# Redesigning a minibinder against an Eikenella Knr4/Smi1-like protein

The target was a Knr4/Smi1-like domain-containing protein from Eikenella.

Target sequence: MARLPKRAVAVKRLDKLPPLPAAYLSFVQQCESVEITPDIRFWDYPTALGENRRLGSDYPDVAARYWLIGDAGQGDTWFIGKESGNILFYDHDQGEYDEAEARFADMGVGFIPFLQTAFLLQELEGLLDAQPELSQPIQDAFKTQMDTIAPGLYEQYPFAYW

Starting binder sequence: MRSRGSMSEEERSERIRRAEERLDEWLANFRAFLRMLYESGVITAEQKEESIRRFEEHYDFLMRLLR

Predicted complex (target, then binder):
């Protein structure tokens, strides 16, 4: 599994960004875009900035509350809530971000716990990709790993692995 | 030592310490999980050792982000 791709030159000034969690700001200062798993892909500084400017143009009420940080492919996206600092998921099957029924699924974790989740899932994919079937004790232990990061995280996480 | 000017610094230091404790727990939990996979025959000793090394690199990275 690959290390996170570091920028050749760190971003020195972040004055174009709104107030955001320090760990996320440190990430975009130092890292290029990265796919940790197919379902958790983080955008680098210029991509995040450009996509959030577009969000503000197309969906200003959403951009006022949320900051786009990456995607899970197929139009599914990850956000940071500007007030809570929590990670939120948007399932594109709901349609446009501003639909009346649209829901942003709150993972109940900030950026550091979300990175812990991403790295855990990356390792599990690498270790277990050749297994045709996992025993229930292993599946239960995996649930426990996620729920130790944050209570209820296994159930909240939008993708199934088994 | 307490003052109004240092209160947010003390609060920041305490939040970082708690986050470090959670990362320590996370690393310990993952090591226990890998031991279970190895003892169950799901992974080899070499896979276990390499995954520990990689997880320690992830841990070090997350510790740097906390700063």
């Amino acid at each position: 599994m690959a290390r996170l791709p570091k920028r050749a030159v760190a971003v020195k000034r972040l004055d174009k960004l709104p107030p955001l969690p320090a760990a996320y700001l440190s990430f975009v200062q130092q890292c290029e875009s990265v796919e940790i798993t197919p379902d958790i892909r983080f955008w680098d500084y210029p991509t995040a900035l450009g996509e959030n400017r577009r969000l503000g143009s197309d969906y200003p009420d959403v951009a006022a509350r949320y900051w786009l940080i990456g995607d899970a492919g197929q139009g599914d996206t990850w956000f940071i809530g500007k007030e809570s600092g929590n990670i939120l998921f948007y399932d594109h099957d709901q349609g446009e971000y501003d639909e009346a029924e649209a829901r942003f699924a709150d993972m109940g974790v900030g950026f550091i716990p979300f990175l812990q989740t991403a790295f855990l899932l990356q390792e599990l994919e690498g270790l277990l990709d050749a297994q045709p079937e996992l025993s229930q004790p292993i599946q239960d232990a995996f649930k426990t790993q996620m729920d130790t990061i944050a209570p209820g995280l296994y159930e909240q996480y939008p993708f199934a692995y088994w | 030592m307490r003052s109004r000017g240092s209160m947010s610094e003390e609060e920041r230091s305490e939040r970082i310490r708690r986050a470090e404790e959670r990362l320590d727990e996370w690393l310990a939990n993952f090591r226990a999980f890998l031991r279970m996979l190895y003892e169950s025959g799901v992974i080899t000793a070499e896979q276990k050792e390499e995954s520990i090394r990689r997880f320690e690199e992830h841990y070090d990275f997350l510790m740097r982000l906390l700063r």

All structures and outcomes below came from computational prediction, and none was measured.

## Trial 1: V42S/R54Y

The binder's loop residue V42 rested against target Q131, while R54 in helix 2 touched target M1 and formed a salt bridge with target E123. When modeled, V42S/R54Y appeared to impair binding severely, and the starting design remained the parent sequence. No reliable complex emerged. Losing the charge pair was a plausible cause, but V42S could also have contributed.

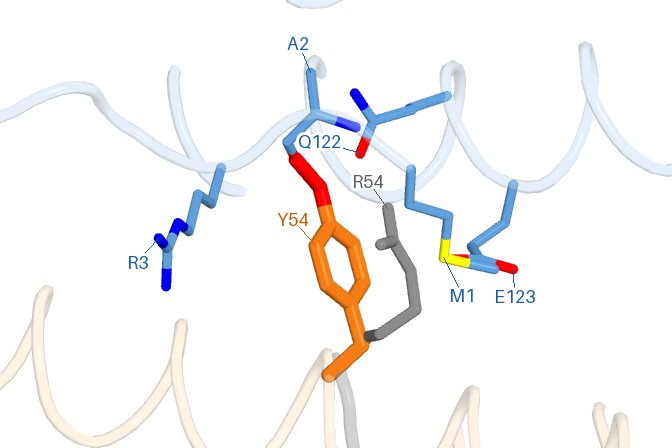
Binder R54Y is shown near target M1, Q122 and E123, with the old side chain gray, the new one orange and target residues blue. The close-ups each come from a single predicted structure, whose polar contacts are dashed; some don't hold up in repeat predictions, and the text doesn't count them.

## Trial 2: F33I/L62Y

F33 in binder helix 1 contacted target L124, A141 and Q145, and L62 in helix 2 lay against target L115, Q116 and F119. This pair was worth a look because it greatly weakened predicted binding. The binder could not be placed with confidence. Tyrosine may have been too bulky at 62, though neither replacement was tested alone.

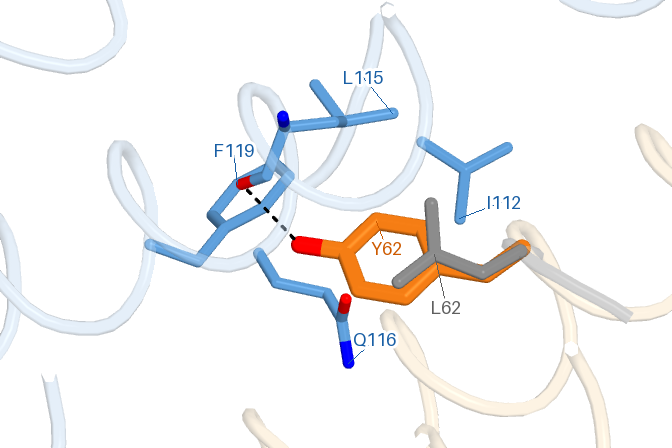
Binder L62Y is shown with target I112, L115, Q116 and F119.

## Trial 3: W26F/L62F

Binder W26 in helix 1 leaned on target Q116, F119 and I149, sharing the first two with binder L62. With both changed to phenylalanine, the binder's hold was predicted to loosen sharply. There was no trustworthy pose to inspect. A smaller ring at 26 and a rigid one at 62 could each have spoiled the fit.

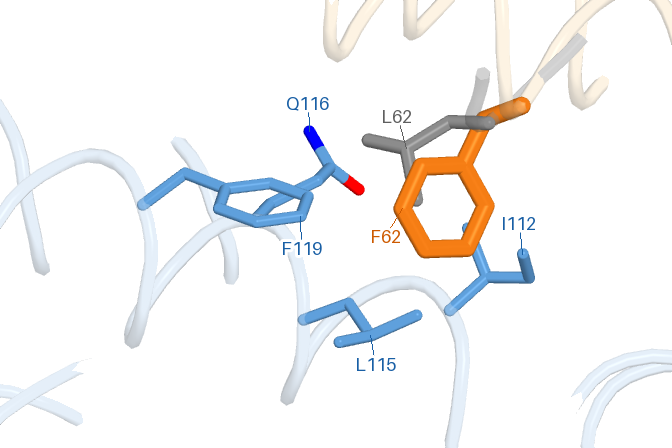
Binder L62F, overlaid on the parent's pose, is shown with target I112, L115, Q116 and F119.

## Trial 4: H58Y

H58 in binder helix 2 touched target F119 and hydrogen-bonded to target Q122. The H58Y replacement reduced predicted affinity and left the binding position uncertain. Tyrosine is also aromatic, but its polar group sits farther out, which may have suited this spot less well.

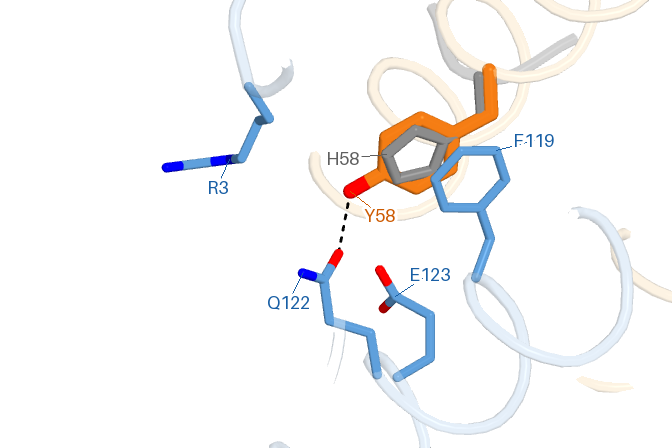
Binder H58Y is shown with target R3, F119, Q122 and E123.

## Trial 5: E57D/L65R

In binder helix 2, E57 had no consistent target contact, whereas L65 sat against target S26 and I112. Evaluating E57D/L65R suggested poorer predicted binding, without a dependable pose. I suspected the charge introduced beside target I112, but shortening the acid at 57 could also have mattered.

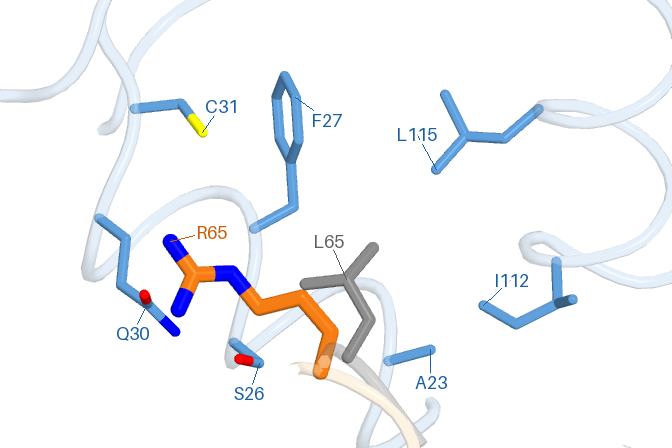
Binder L65R, overlaid on the parent's pose, is shown with target residues including A23, S26, F27 and I112.

## Trial 6: E57R

This trial reversed the charge of binder E57, which lacked a regular partner on the target. As I read the prediction, E57R was a loss for binding. No clear pose formed, so contacts could not explain it. Repulsion from the nearby target R3 was one possibility.

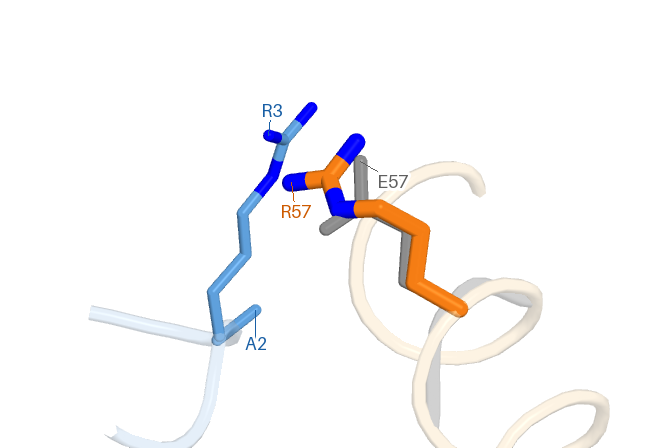
Binder E57R is shown with target A2 and R3.

## Trial 7: F33L/L62M

Binder F33, against target L124, A141 and Q145, became leucine, and binder L62, against target L115, Q116 and F119, became methionine. In the model, this pair appeared to enhance binding greatly, and the variant became the parent sequence.

Binder L33 contacted target F142 and Q145, while M62 kept leucine's partners and added target I112. Elsewhere, binder W26 gained a hydrogen bond to the backbone of target Q116, and binder L37 and F55 reached target L127 and F119, respectively. Binder E25, I43 and R54 lost their respective contacts with target T148, L127 and M1. Flexible methionine may have let the helices settle differently, but the credit belonged to the pair.

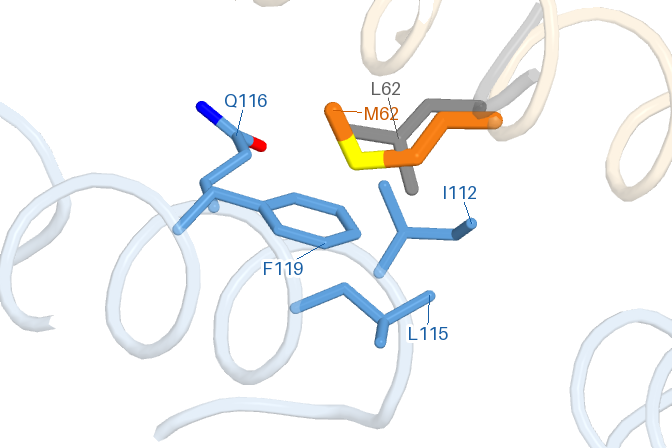
Binder L62M is shown with target I112, L115, Q116 and F119.

## Trial 8: E57F/M62E

Binder E57 now grazed target A2 and R3, and M62 lay among target I112, L115, Q116 and F119. E57F/M62E deserved attention because it badly impaired predicted binding. No convincing complex was found. Burying a carboxylate among largely nonpolar residues was probably costly, although E57F could have done harm too.

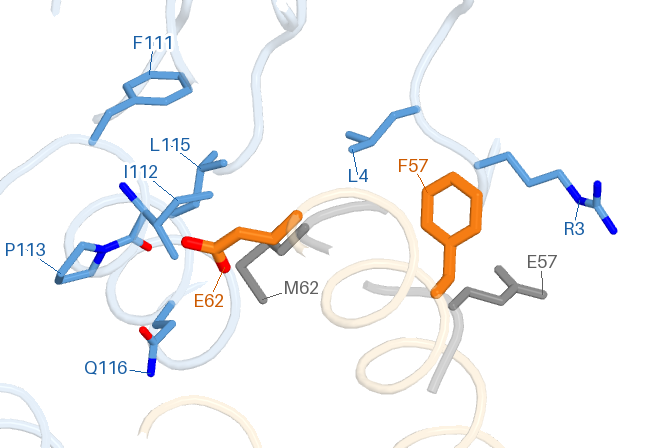
Binder E57F/M62E, overlaid on the parent's pose, is shown with target residues including R3, I112, L115 and Q116.

## Trial 9: M1F/M36L

Binder M1, in the N-terminal loop, had no lasting target contact, while M36 in helix 1 rested on target I138 and A141. With M1F/M36L present, the binder's hold was predicted to tighten, and both replacements were carried forward. Binder F1 found no steady partner, and L36 only brushed target P137 and A141, so the contacts did not account for the gain.

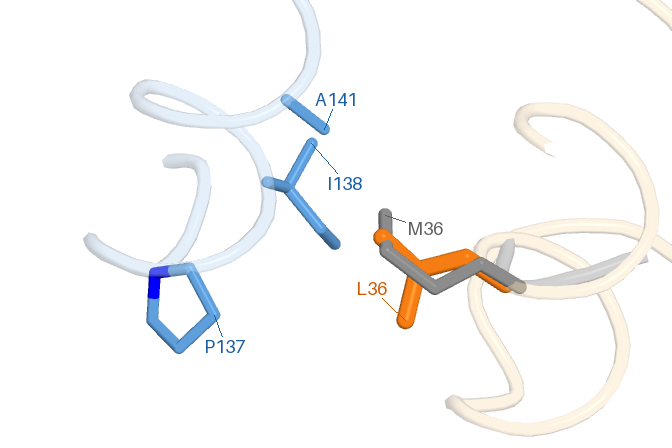
Binder M36L is shown with target P137, I138 and A141.

## Trial 10: E57F

Binder E57, which just grazed target R3, was changed to phenylalanine on its own. The replacement sharply reduced predicted affinity and gave no reliable pose. So faint a contact hardly explained this, though a longer-range attraction to target R3 would have fitted the E57R result as well.

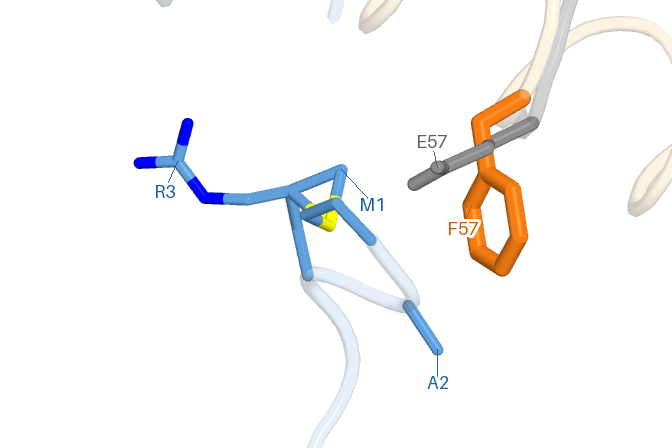
Binder E57F is shown with target M1, A2 and R3.

## Trial 11: L36V/R53N

Binder L36 lightly touched target P137 and A141, and R53 in helix 2 had no persistent target contact. The calculation for L36V/R53N suggested much poorer binding. Neither new residue engaged the target consistently. Both favor helices less than the residues they replaced, so the cost may have arisen within the binder.

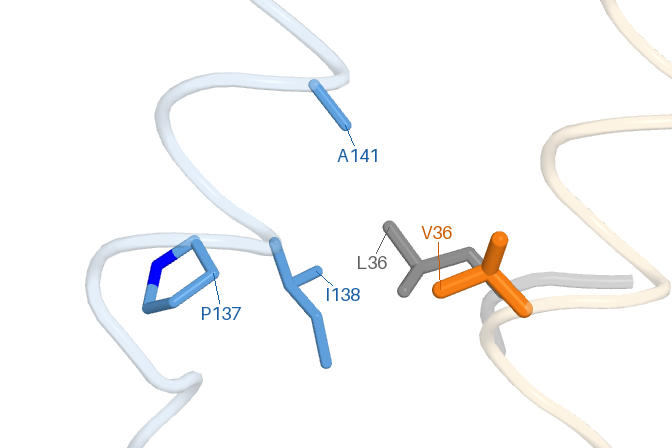
Binder L36V is shown with target P137, I138 and A141.

## Trial 12: E57K/L65I

Binder E57 skimmed target R3, while L65 nestled among target A23, S26, F27 and I112. To my eye, E57K/L65I was a large loss for predicted binding.

Binder K57 had no stable partner, and I65 retained only target I112. Binder S51 lost its hydrogen bond to target E123, and binder L33 and F55 parted from target F142 and F119, respectively, although binder R54 gained packing against target E123. Isoleucine's branching near the backbone may have fitted poorly, with the charge reversal a second suspect.

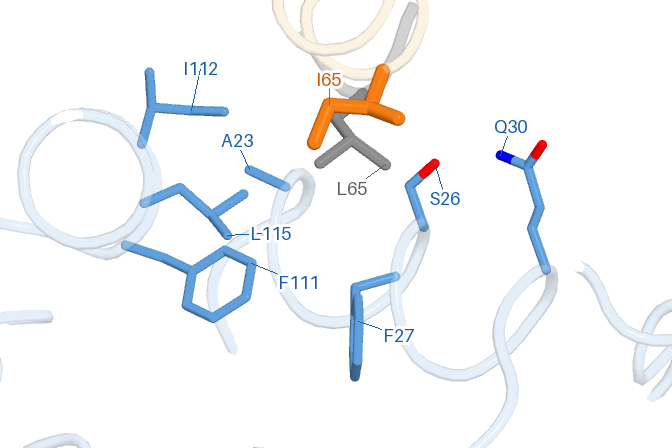
Binder L65I is shown with target residues including A23, S26, F27 and I112.

## Trial 13: N29G

N29 in binder helix 1 made a backbone hydrogen bond with target Q145. Modeling N29G indicated enhanced binding, and this variant became the parent sequence. Binder G29 only skimmed target Q145, while binder V42 gained contact with target L127. Glycine usually destabilizes a helix, but removing the side chain may have let the binder sit better overall.

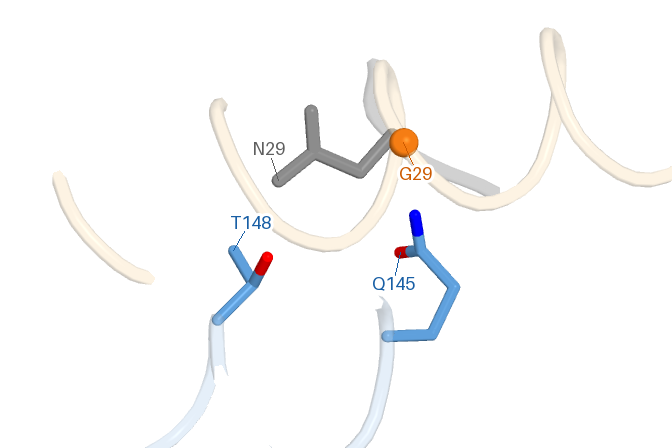
Binder N29G is shown with target Q145 and T148.

## Trial 14: S3L/L33F

The binder's loop residue S3 had no regular target contact, and L33 touched target A141, F142 and Q145. S3L/L33F was worth noting because it hardly moved predicted binding, and the parent sequence was kept.

Binder L3 reached target P19, L20 and P21, and F33 added target I138. Binder F30 gained a backbone hydrogen bond with target Q145, while binder V42 lost target L127. Extra contacts thus brought no clear benefit, and position 33 seemed to tolerate either side chain.

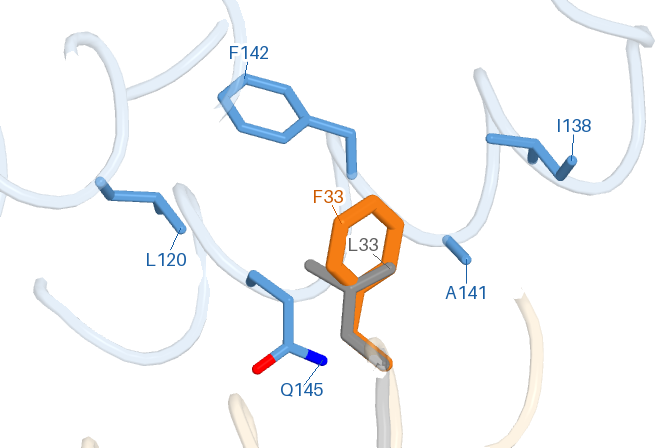
Binder L33F is shown with target L120, I138, A141, F142 and Q145.

## Trial 15: L23K

L23 in binder helix 1 lay against target Q116. With lysine there, the binder's hold was predicted to loosen greatly.

Binder K23 made no steady contact, W26 lost its hydrogen bond to target Q116, and binder L37 and V42 left target L127. New contacts linked binder R22, E25 and F30 to target I149, T148 and Q145, respectively. I inferred that leucine had helped keep helix 1 seated.

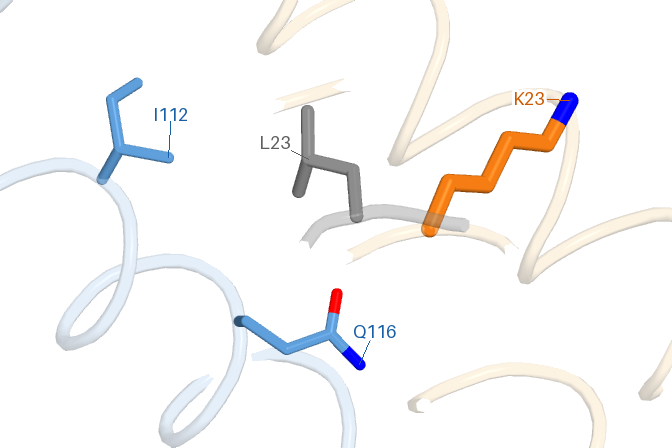
Binder L23K is shown with target I112 and Q116.

## Trial 16: S3L/G5E

Neither S3 nor G5, in the binder's N-terminal loop, contacted the target consistently. The S3L/G5E replacements were roughly neutral for predicted affinity and were not kept. The new residues also lacked steady partners, which probably explained the indifference.

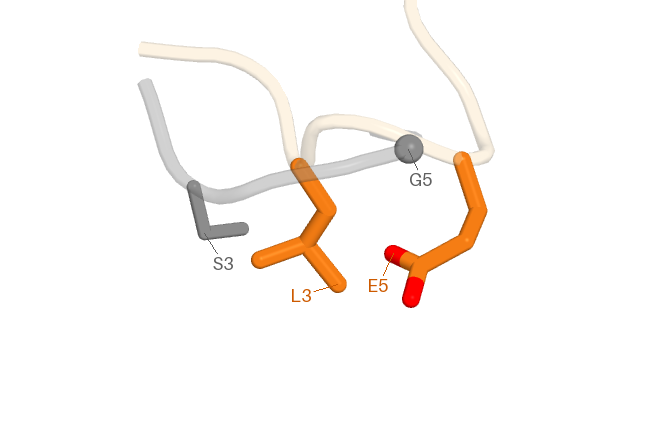
Binder S3L/G5E is shown with the parent overlaid on the new pose and no target residue close enough to draw.

## Trial 17: F1P/L65F

Binder F1 brushed target P19. Binder L65 contacted target A23, S26, F27 and I112, with a backbone hydrogen bond to that serine. The prediction for F1P/L65F suggested far poorer binding, and no credible pose emerged. A rigid ring may have crowded the site at 65, though the proline's effect could not be separated.

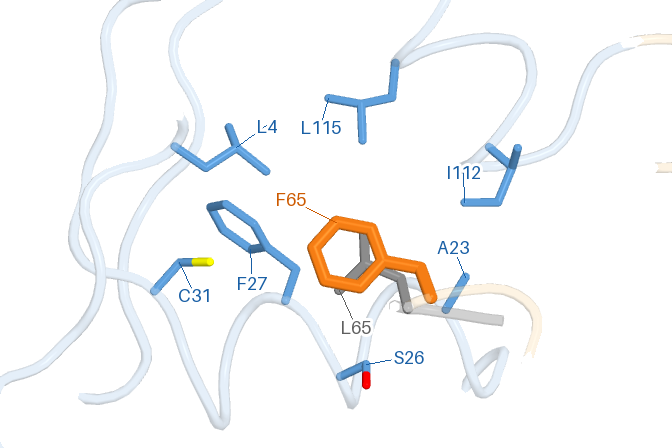
Binder L65F is shown with target residues including A23, S26, F27 and I112.

## Trial 18: L65M

Here only binder L65 changed, at its site among target A23, S26, F27 and I112. The way I saw it, L65M was a large predicted loss for binding.

Binder M65 kept target A23 and I112 but traded target S26 and F27 for F111 and L115. Binder V42, F61 and L66 lost target L127, F119 and I112, respectively. Since methionine is also nonpolar, leucine's shape was probably what mattered.

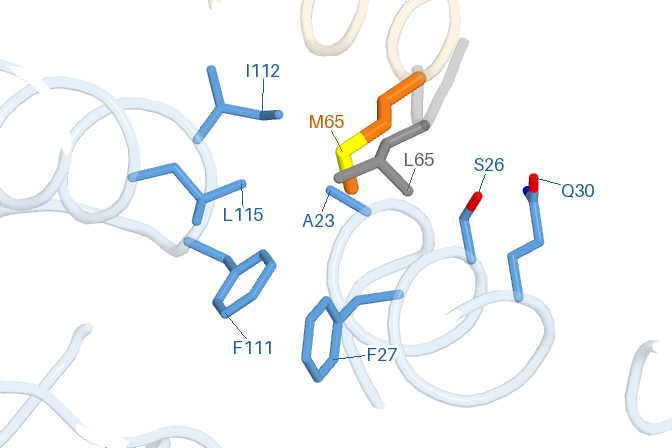
Binder L65M is shown with target residues including A23, S26, F27, F111, I112 and L115.

## The final design and what the predictions favored

The best design came from trial 13 and carried M1F/N29G/F33L/M36L/L62M. Its predicted binding was far better than that of the starting design, and its interface was modeled with confidence.

Final binder sequence: FRSRGSMSEEERSERIRRAEERLDEWLAGFRALLRLLYESGVITAEQKEESIRRFEEHYDFMMRLLR

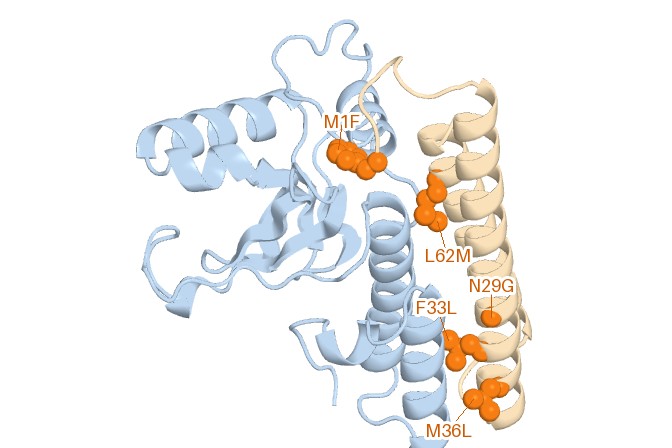
The final complex is shown with the target pale blue, the binder pale orange and side chains that differ from the start as orange spheres.

The predictions favored two helices presenting a mostly nonpolar face. On binder helix 1, that meant leucine at 23 and tryptophan at 26 beside target Q116, plus F30 against target L120. Binder leucines 33, 36 and 37 together covered target L127, I138, A141 and F142. Glycine was preferred to asparagine at 29, and phenylalanine seemed acceptable at 33. In the connecting loop, binder V42 met target L127 and Q131.

On binder helix 2, the rings of F55, H58 and F61 gathered around target F119. Flexible methionine at 62, adopted together with L33, reached from there to target I112, and leucine at 65 fitted beside target S26 and F27. Binder S51 and R54 supplied a hydrogen bond and a salt bridge to target E123, and glutamate was favored at 57 despite its scant contact.

The predictions argued most directly against lysine at 23, arginine or phenylalanine at 57, tyrosine at 58 and methionine at 65. Paired replacements also cautioned, less conclusively, against aromatic or acidic residues at 62, the other side chains tried at 65, and giving up binder W26 or R54.